The target is the gamma-butyrobetaine hydroxylase-like N-terminal domain-containing protein from a Deltaproteobacteria bacterium.

Target sequence: MLKLKKKTKPEKILMGDELYILWQDGKESHIKYFDLRDSCPCATCIDEFSGLKKLDPKTIPKDVRPLRSEYVGNYALRVYWSDSHDTGIFHYKMLRTFNNSQ

Starting nanobody, numbered sequentially along the chain: QVQLQESGGGLEQAGDSLRLSCAASGLTLSSNGIGWFRQAPGKEREFVAYILASGSDTYYTNSVKGRFTISRDNAKNTVYLQMNSLKPEDTAVYYCARNNNSVIFLSPEYYDYWGQGTQVTVSS

Co-folded model of the target and the binder:
């Protein structure tokens, strides 16, 4: 019970060359910015009813990076992207299970 | 209007301690995280330490962890970097900078106000 809550609570979040998260259960996440941008869950990027992806990855600059970021309550990050996309709110539960593309 | 001023740099010997200060005017530091960066000759400006606006959470680059301590005194609108067990590789100009984000960024480009820098030189 307590371990399950800790695995989706960040201990530290650092924006370096990638998004880095140390989780309270000691696990680490390293998330590439392109892949995070590609996974944006907002209504412009994902159809909220069907869950089908609207965003075409070919429209995302290869060098996309955050310009700003802020906490949303205690459960998510908002990221303001260099391609002017700013509606992305990334829940920690999503980030914990995130898989980078190759 | 917003200004950061570092002070406390100097010439030290290896193993000595030194405390740097970063005083702000034109803004209240309690609203922003503050980072220390350093630039050695011929190198890029690199991240050293960070303190959140709340003052309770800190982060250090690996090479200074356990030796340097960042702290803040909101009443004095000042952030400090206590540098213990100095090494010659700590020789650099030290800068304090205000993060314009609530999330920690490690790259200098995300910091909107910078001090003029203070030189720290550590001889062997």
């Amino acid at each position: 019970m307590l371990k399950l809550k800790k695995k989706t609570k960040p201990e530290k979040i650092l924006m370096g060359d990638e998004l880095y998260i140390l989780w309270q259960d000691g696990k680490e996440s390293h998330i590439k910015y392109f892949d995070l941008r590609d996974s944006c869950p907002c209504a412009t990027c994902i159809d909220e009813f069907s869950g089908l992806k609207k965003l075409d990855p070919k429209t995302i600059p290869k060098d996309v990076r955050p310009l700003r970021s802020e906490y949303v309550g205690n459960y998510a990050l908002r990221v303001y992207w260099s391609d002017s996309h700013d509606t992305g709110i990334f829940h920690y539960k999503m980030l914990r299970t995130f898989n980078n593309s190759q | 209007q917003v200004q950061l001023q570092e002070s406390g740099g100097g010439l030290e010997q290896a193993g000595d301690s030194l405390r740097l200060s970063c005083a702000a005017s034109g803004l209240t530091l309690s609203s922003n995280g503050i980072g220390w960066f350093r630039q050695a000759p011929g190198k890029e400006r690199e991240f050293v330490a960070y303190i959140l606006a709340s003052g309770s959470d800190t982060y250090y680059t690996n090479s200074v962890k356990g030796r340097f301590t960042i702290s803040r005194d909101n009443a004095k609108n000042t952030v400090y970097l206590q540098m213990n067990s100095l090494k010659p590789e700590d020789t650099a100009v030290y800068y304090c900078a205000r993060n314009n984000n609530s999330v920690i960024f490690l790259s200098p480009e995300y910091y909107d106000y910078w001090g003029q820098g203070t030189q720290v030189t550590v001889s062997s």

All structures and binding effects here are computed predictions, not experimental measurements.

## I104L

Is the I104L variant a tighter or a looser binder than the starting design, our first reference? Much looser, by prediction.

In the binder's CDR3 loop, I104 rests against target L14 and makes a backbone-to-backbone hydrogen bond with target M15. Leucine is just as large and similarly hydrophobic, but branches one carbon farther out, and the variant cannot be placed reliably on the target. Shape seems to matter here, so I104 stays.

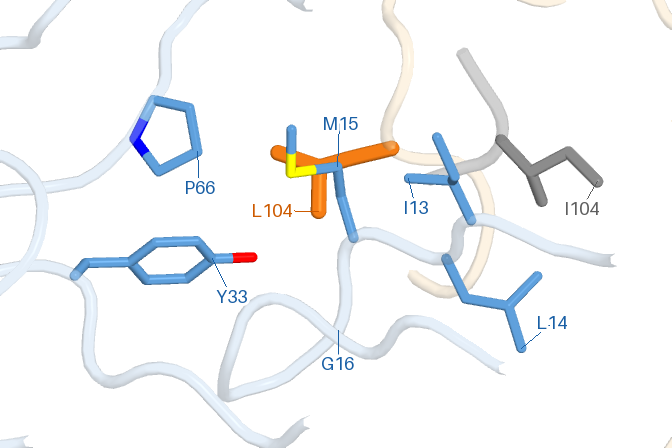
I104L laid onto the reference pose, with the old side chain gray, the new one orange, and target residues including L14 and M15 blue. Here and below, any dashes link polar atoms that lie close in one sampled model; the discussion ignores those that don't recur across predictions.

## Y59Q

Which binds more tightly, the Y59Q variant or the reference? The reference does, by a wide predicted margin.

Binder Y59, in CDR2, also leans on target L14. Glutamine replaces its broad aromatic ring with a flexible polar chain, and no dependable bound structure emerges. A likely reason is that an amide covers a leucine less well than a ring does.

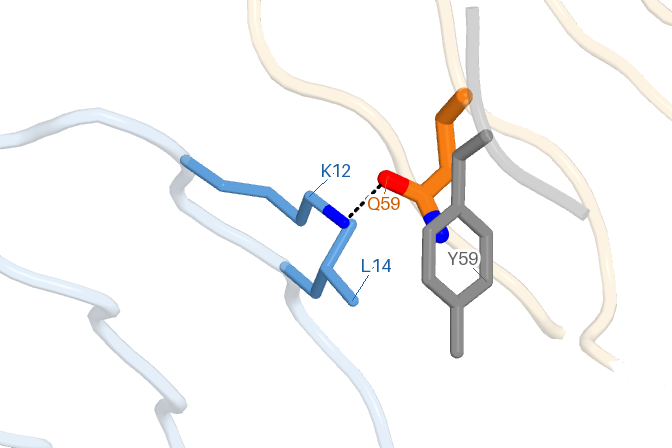
Y59Q beside target K12 and L14.

## N99L, E109Y and Y110M

Do N99L, E109Y and Y110M together make this a better binder? Yes, they are predicted to, and this variant becomes the reference.

All three lie in CDR3. Binder E109 forms a salt bridge with target R65, whereas Y109 lies against that arginine and hydrogen-bonds to the backbone of target P66. Next door, M110 gives up the old tyrosine's hydrogen bonds to R65 and P66 but keeps its contact with target L67. In effect, the tyrosine's bond to P66 moves over by one binder position.

Binder V103 also gains a contact with target L77, while position 99 has no lasting contact before or after. Because the substitutions arrive together, the gain belongs to the set.

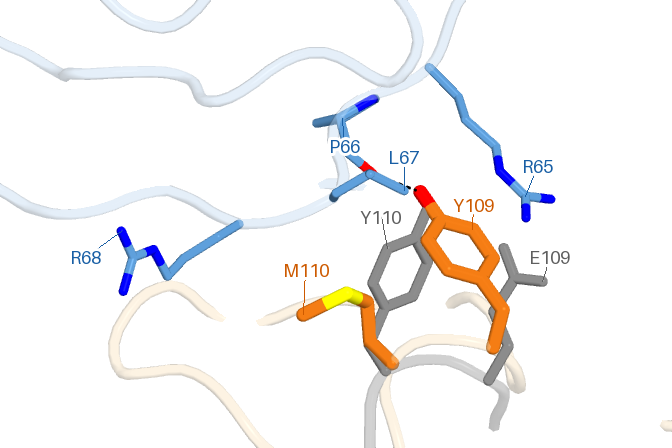
E109Y and Y110M with target R65, P66, L67 and R68.

## S107D

Relative to the new reference, is the S107D variant tighter or looser? It is modelled as far looser.

Binder S107, in CDR3, only grazes target M15 and G16, yet aspartate here leaves the binder without a convincing placement. So light a contact does not explain the loss, though a charge may be hard to accommodate beside the loop's backbone hydrogen bonds to M15.

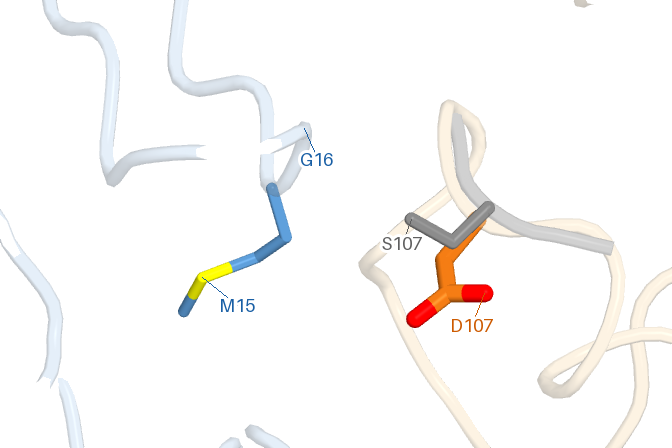
S107D overlaid on the reference pose, near target M15 and G16.

## N101R

Compare the N101R variant with the reference: which holds the target more tightly? The reference, and the computed gap is large.

Binder N101, in CDR3, hydrogen-bonds to the backbone of target S69, a strand residue. With arginine, the binding geometry becomes uncertain. A backbone partner has little freedom to move, so a long, charged side chain may be unable to meet it as a short amide does.

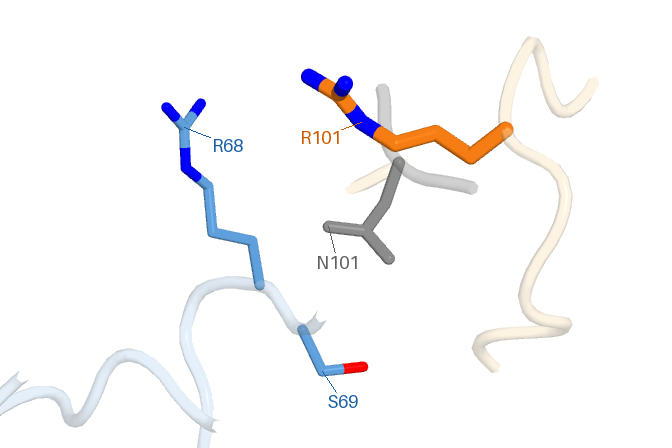
N101R next to target R68 and S69.

## S56D

Does S56D improve the binder? No, predicted binding is about the same.

Position 56 is in the binder's CDR2, and neither serine nor aspartate makes a consistent contact with the target. The added negative charge has no evident partner, and the reference keeps its serine.

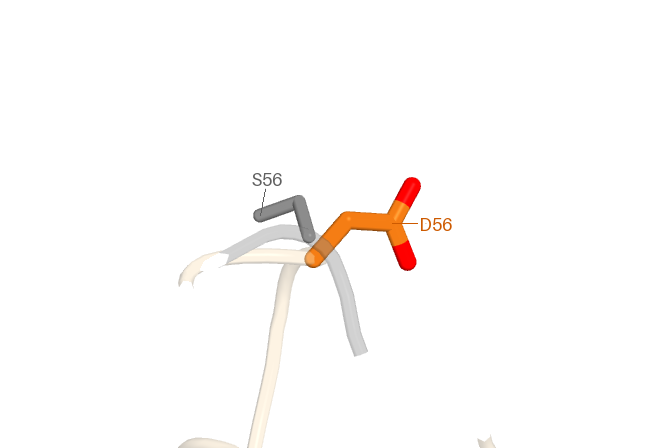
S56D, with no target residue close enough to be drawn.

## I104F, Y109E and M110Y

Is a variant combining I104F, Y109E and M110Y tighter or looser than the reference? Far looser, the prediction says.

Two substitutions restore the starting residues at binder positions 109 and 110. The third puts a bulky ring where I104 meets target L14 and pairs with the M15 backbone. No trustworthy complex results. Crowding at 104 is plausible, but its effect cannot be separated from that of the reversions.

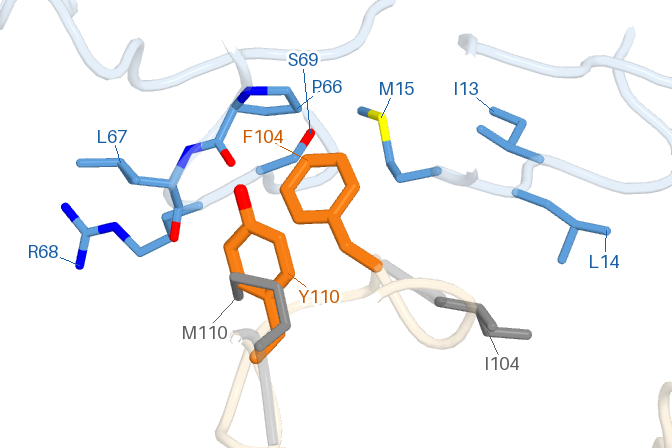
I104F and M110Y superimposed on the reference pose, with target residues including L14, M15, P66 and L67.

## I104P

Between the I104P variant and the reference, which binds more tightly? The reference is expected to, by a long way.

Proline lacks a backbone NH and restricts how the chain can bend. That makes it an awkward replacement for binder I104, whose backbone bonds to target M15, and it offers less side chain to target L14. Either could explain why the variant finds no clear binding position.

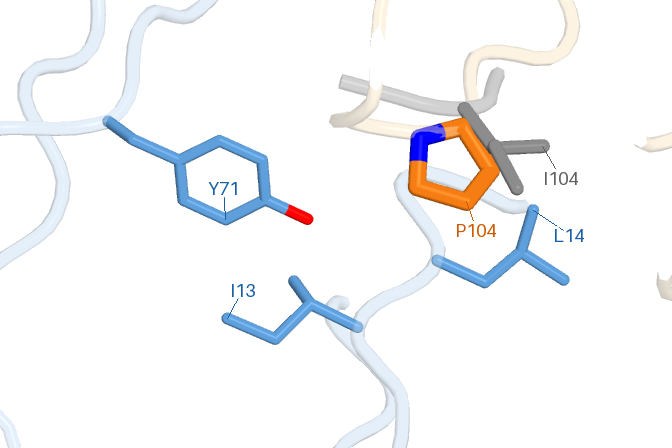
I104P with target I13, L14 and Y71.

## I104T

Does I104T make a better binder? No, a much worse one in the prediction.

Threonine keeps isoleucine's branching next to the backbone, but is smaller and carries a hydroxyl. The contacts with target L14 and M15 can no longer be assigned with confidence. Taken with leucine, this suggests that binder position 104 needs both isoleucine's shape and its hydrophobic bulk.

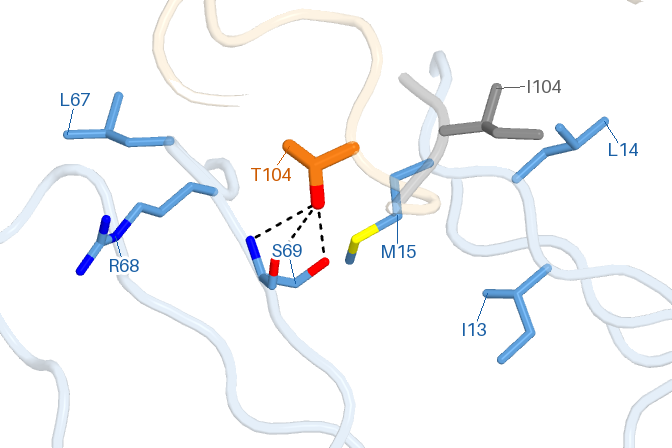
I104T among target residues including I13, L14 and M15.

## Y109L

Does the Y109L variant bind more tightly or more loosely than the reference? More loosely, as modelled.

Binder Y109 lies against target R65 and hydrogen-bonds to the P66 backbone. Leucine has neither ring nor hydroxyl, and keeps no stable hold on the target. Binder M110 also loses target L67, and binder V103 loses target L77, so the tyrosine may help seat the wider loop.

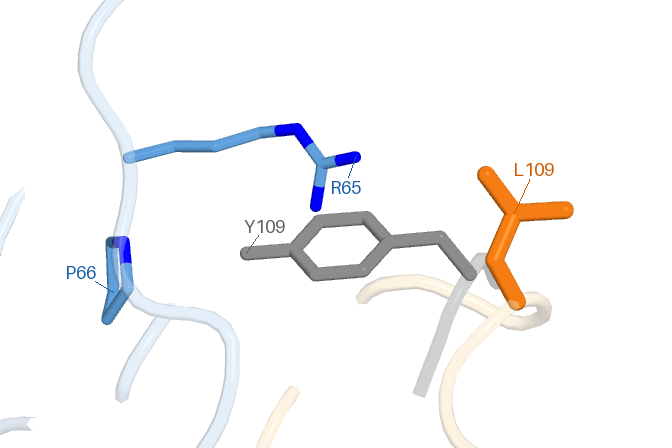
Y109L beside target R65 and P66.

## N101S

Which is the tighter binder, the N101S variant or the reference? The prediction favors the reference.

Serine preserves the hydrogen bond to the target S69 backbone and adds a contact with target R68. Binder S102 and V103 gain backbone bonds to S69, and S102 also bonds to the backbone of target Y71, while V103 loses target L77. These contacts do not readily explain the decline, and they show that extra hydrogen bonds need not improve a design.

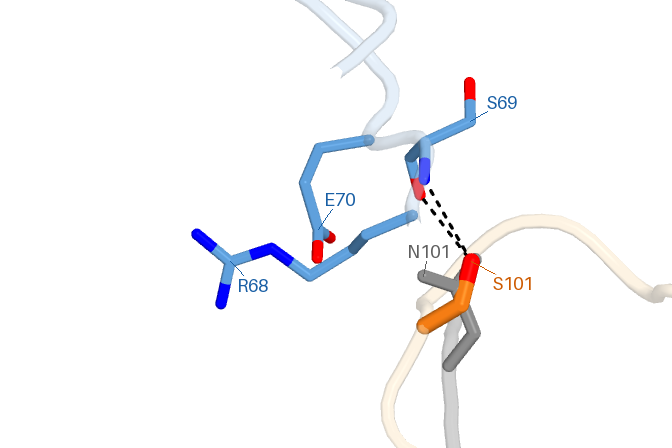
N101S alongside target R68, S69 and E70.

## S102A, V103F and F105D

Do S102A, V103F and F105D improve binding? No, they are predicted to weaken it sharply.

Binder S102 only brushes the target, but its CDR3 neighbors are central. V103 nestles against target M15, S69, E70, Y71 and L77, while F105 covers target M15, P66, R68 and S69. The variant has no reliable bound arrangement. Enlarging the valine could crowd this patch, and replacing the ring with a carboxylate could bury a charge, but neither effect is isolated.

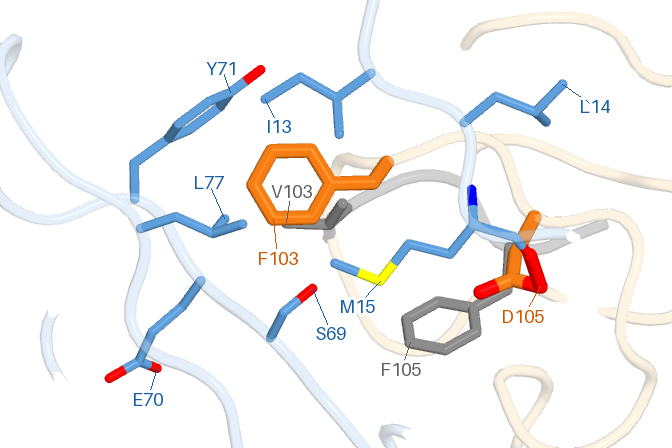
V103F and F105D with target residues including M15, S69, Y71 and L77.

## T58V, I104F and Y109R

With T58V, I104F and Y109R, is the binder tighter or looser? Its computed binding is much looser.

Binder T58, in CDR2, makes only glancing contact with target K12. The other substitutions look more disruptive: phenylalanine adds bulk against target L14, and arginine brings a positive charge near target R65. The modelled complex is too uncertain to show which matters most.

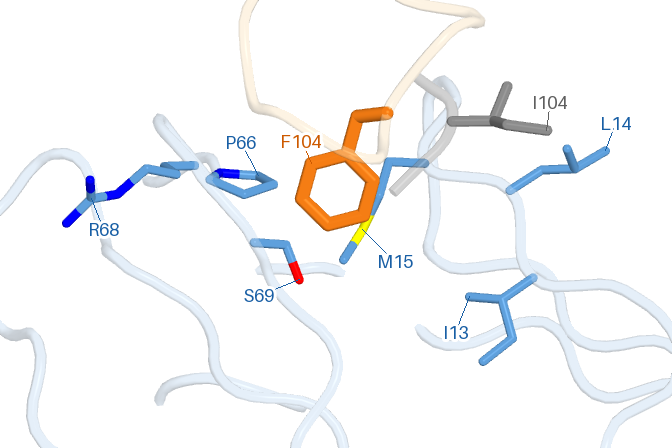
I104F laid onto the reference pose, near target residues including I13, L14 and M15.

## L106F

Set the L106F variant beside the reference: which binds more tightly? The reference, with a large predicted advantage.

Binder L106, in CDR3, fits against target L14, M15 and G16 and, like I104, shares a backbone hydrogen bond with M15. Phenylalanine is also hydrophobic, yet yields no credible placement. Its larger, rigid ring may keep the two backbones from meeting.

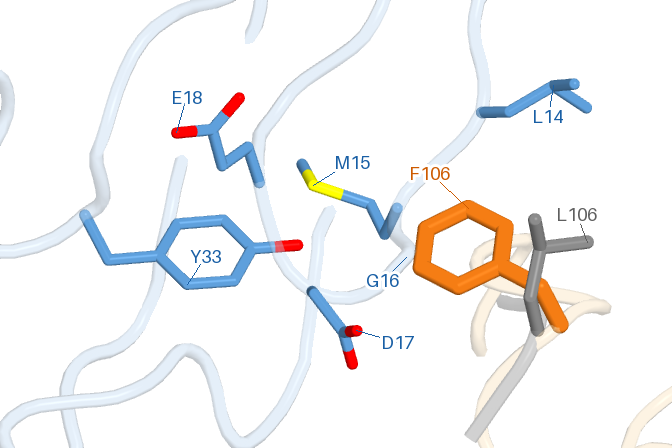
L106F overlaid on the reference pose, with target residues including L14, M15 and G16.

## V103K, F105N and S107L

Do V103K, F105N and S107L make a better binder? No, the model points to a far worse one.

Binder V103 and F105 both press nonpolar side chains against target M15 and S69. Lysine and asparagine make that surface charged and polar, while leucine adds bulk where binder S107 skims target M15 and G16. The binding position is left unresolved. Lost hydrophobic packing is a reasonable guess, though any of the three could contribute.

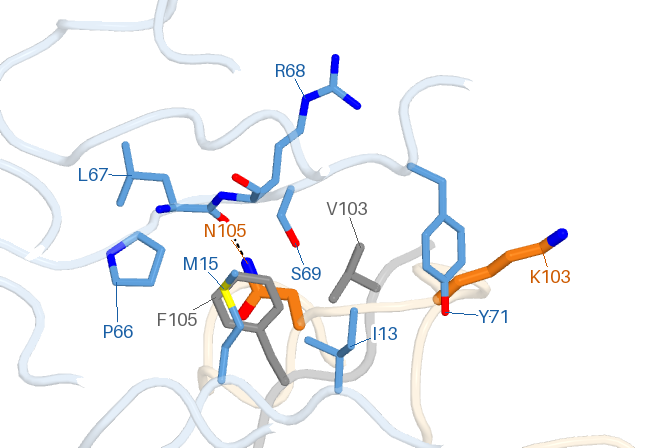
V103K and F105N near target residues including M15, P66, S69 and Y71.

## G33F

Is the G33F variant tighter or looser than the reference? Tighter, by prediction, and it becomes the new reference.

Neither glycine nor phenylalanine at this CDR1 position keeps contact with the target. The changes appear elsewhere: in CDR2, binder Y50 now meets target L14 and binder D57 forms a salt bridge with target K12. Meanwhile, binder Y59 loses a contact with K12, and V103 loses target L77. The ring may act indirectly, adjusting how the binder's loops sit against one another.

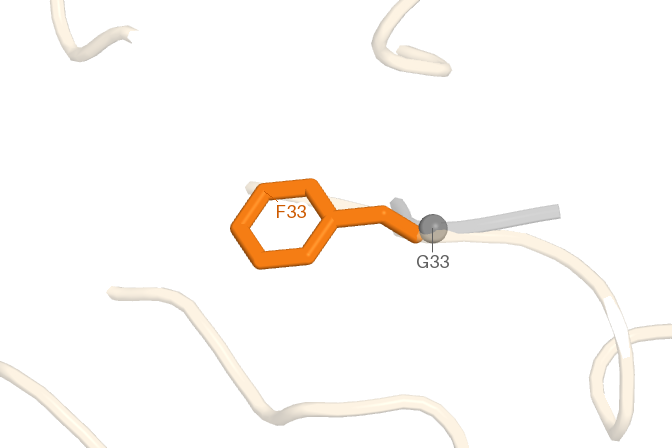
G33F, with no target residue near enough to show.

## S56D alongside F33

Which binds more tightly, the reference carrying F33 or the same design with S56D? The S56D variant is predicted to, so it takes over as the reference.

Binder position 56 still has no persistent target contact, so the contacts do not explain the gain. Extra negative charge might complement target K12, now paired with neighboring binder D57. Whatever the cause, a substitution that is neutral in one background can help in another.

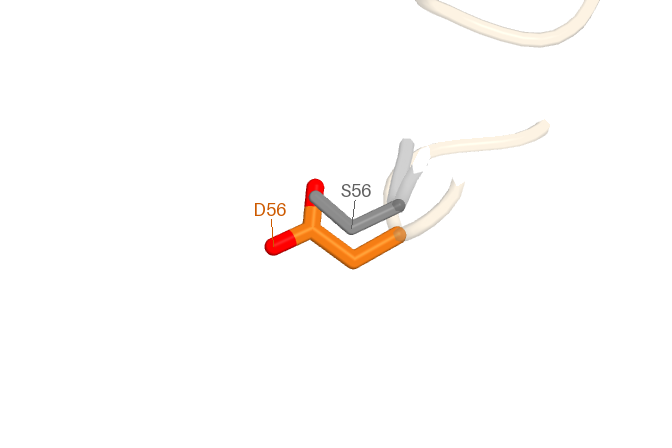
S56D, with no target residue within drawing distance.

## N101K, L106H and Y109E

Do N101K, L106H and Y109E improve the binder? No, its expected binding is far weaker.

Lysine replaces the amide that bonds to target S69, histidine puts a polar ring against target L14 and G16, and glutamate removes the tyrosine that engages target R65 and P66. With these CDR3 contacts altered at once, no well-defined complex appears, and the loss cannot be assigned to one substitution.

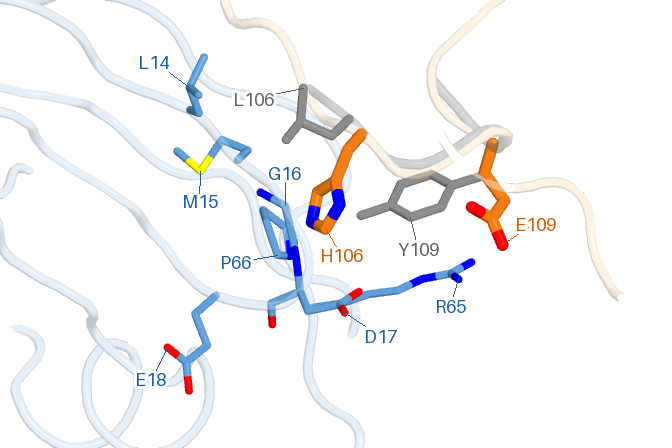
L106H and Y109E superimposed on the reference pose, with target residues including L14, G16, R65 and P66.

## N101D

Is the N101D variant a tighter or a looser binder than the reference? Much looser, as computed.

Aspartate is nearly the same shape as asparagine, but its charged side chain cannot donate a hydrogen bond. Binder D101 touches target R68 and loses the bond to the target S69 backbone. Since serine keeps that bond and still falls short, and arginine fares badly too, the position seems to need a neutral donor of the right reach. N101 stays.

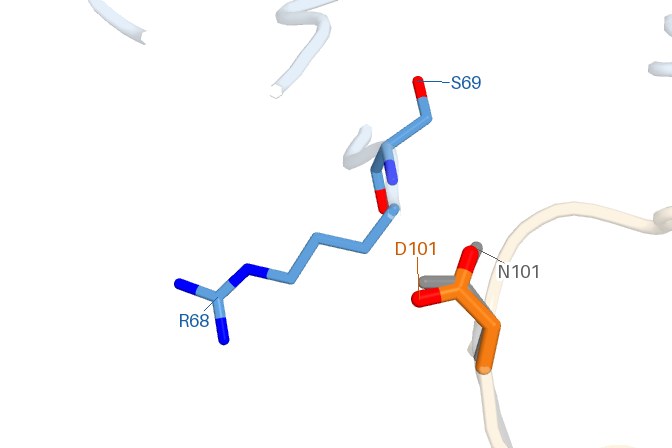
N101D beside target R68 and S69.

## What the predictions favor

The best design carries G33F, S56D, N99L, E109Y and Y110M. It is predicted to bind far better than the starting nanobody, although confidence in its modelled interface is only moderate.

Final sequence: QVQLQESGGGLEQAGDSLRLSCAASGLTLSSNFIGWFRQAPGKEREFVAYILASGDDTYYTNSVKGRFTISRDNAKNTVYLQMNSLKPEDTAVYYCARLNNSVIFLSPYMYDYWGQGTQVTVSS

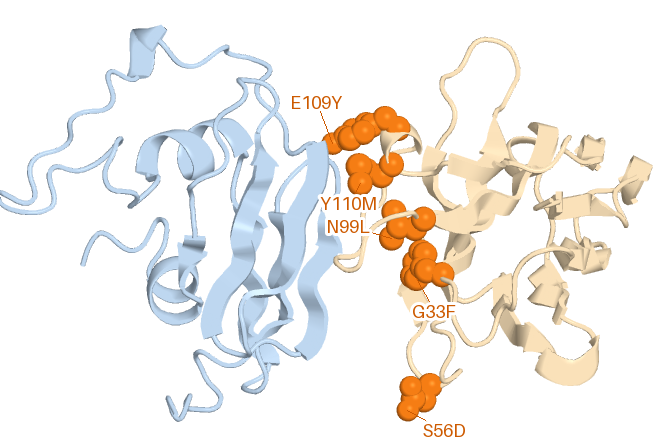
The whole final complex, with the target pale blue, the binder pale orange and the side chains that differ from the start as orange spheres.

For this target, the predictions favor a closely fitted hydrophobic stretch in CDR3. Binder V103 and F105 cover target M15 and the strand around S69, while binder I104 and L106 rest on target L14 and hydrogen-bond to the M15 backbone. On either side, they favor asparagine at binder position 101 for the target S69 backbone, and tyrosine at 109 for target R65 and P66, accompanied by M110 against target L67.

In CDR2, the preferred design places aromatic Y50 and Y59 on target L14, with acidic D57 and the T58 backbone engaging target K12. Binder F33 and D56 appear to help without steady contacts of their own, so positions outside the interface are worth exploring.

The predictions argue against reshaping binder I104, enlarging L106, making the hydrophobic stretch polar, giving up the tyrosines at 59 or 109, or introducing a charge at 101 or an aspartate at 107.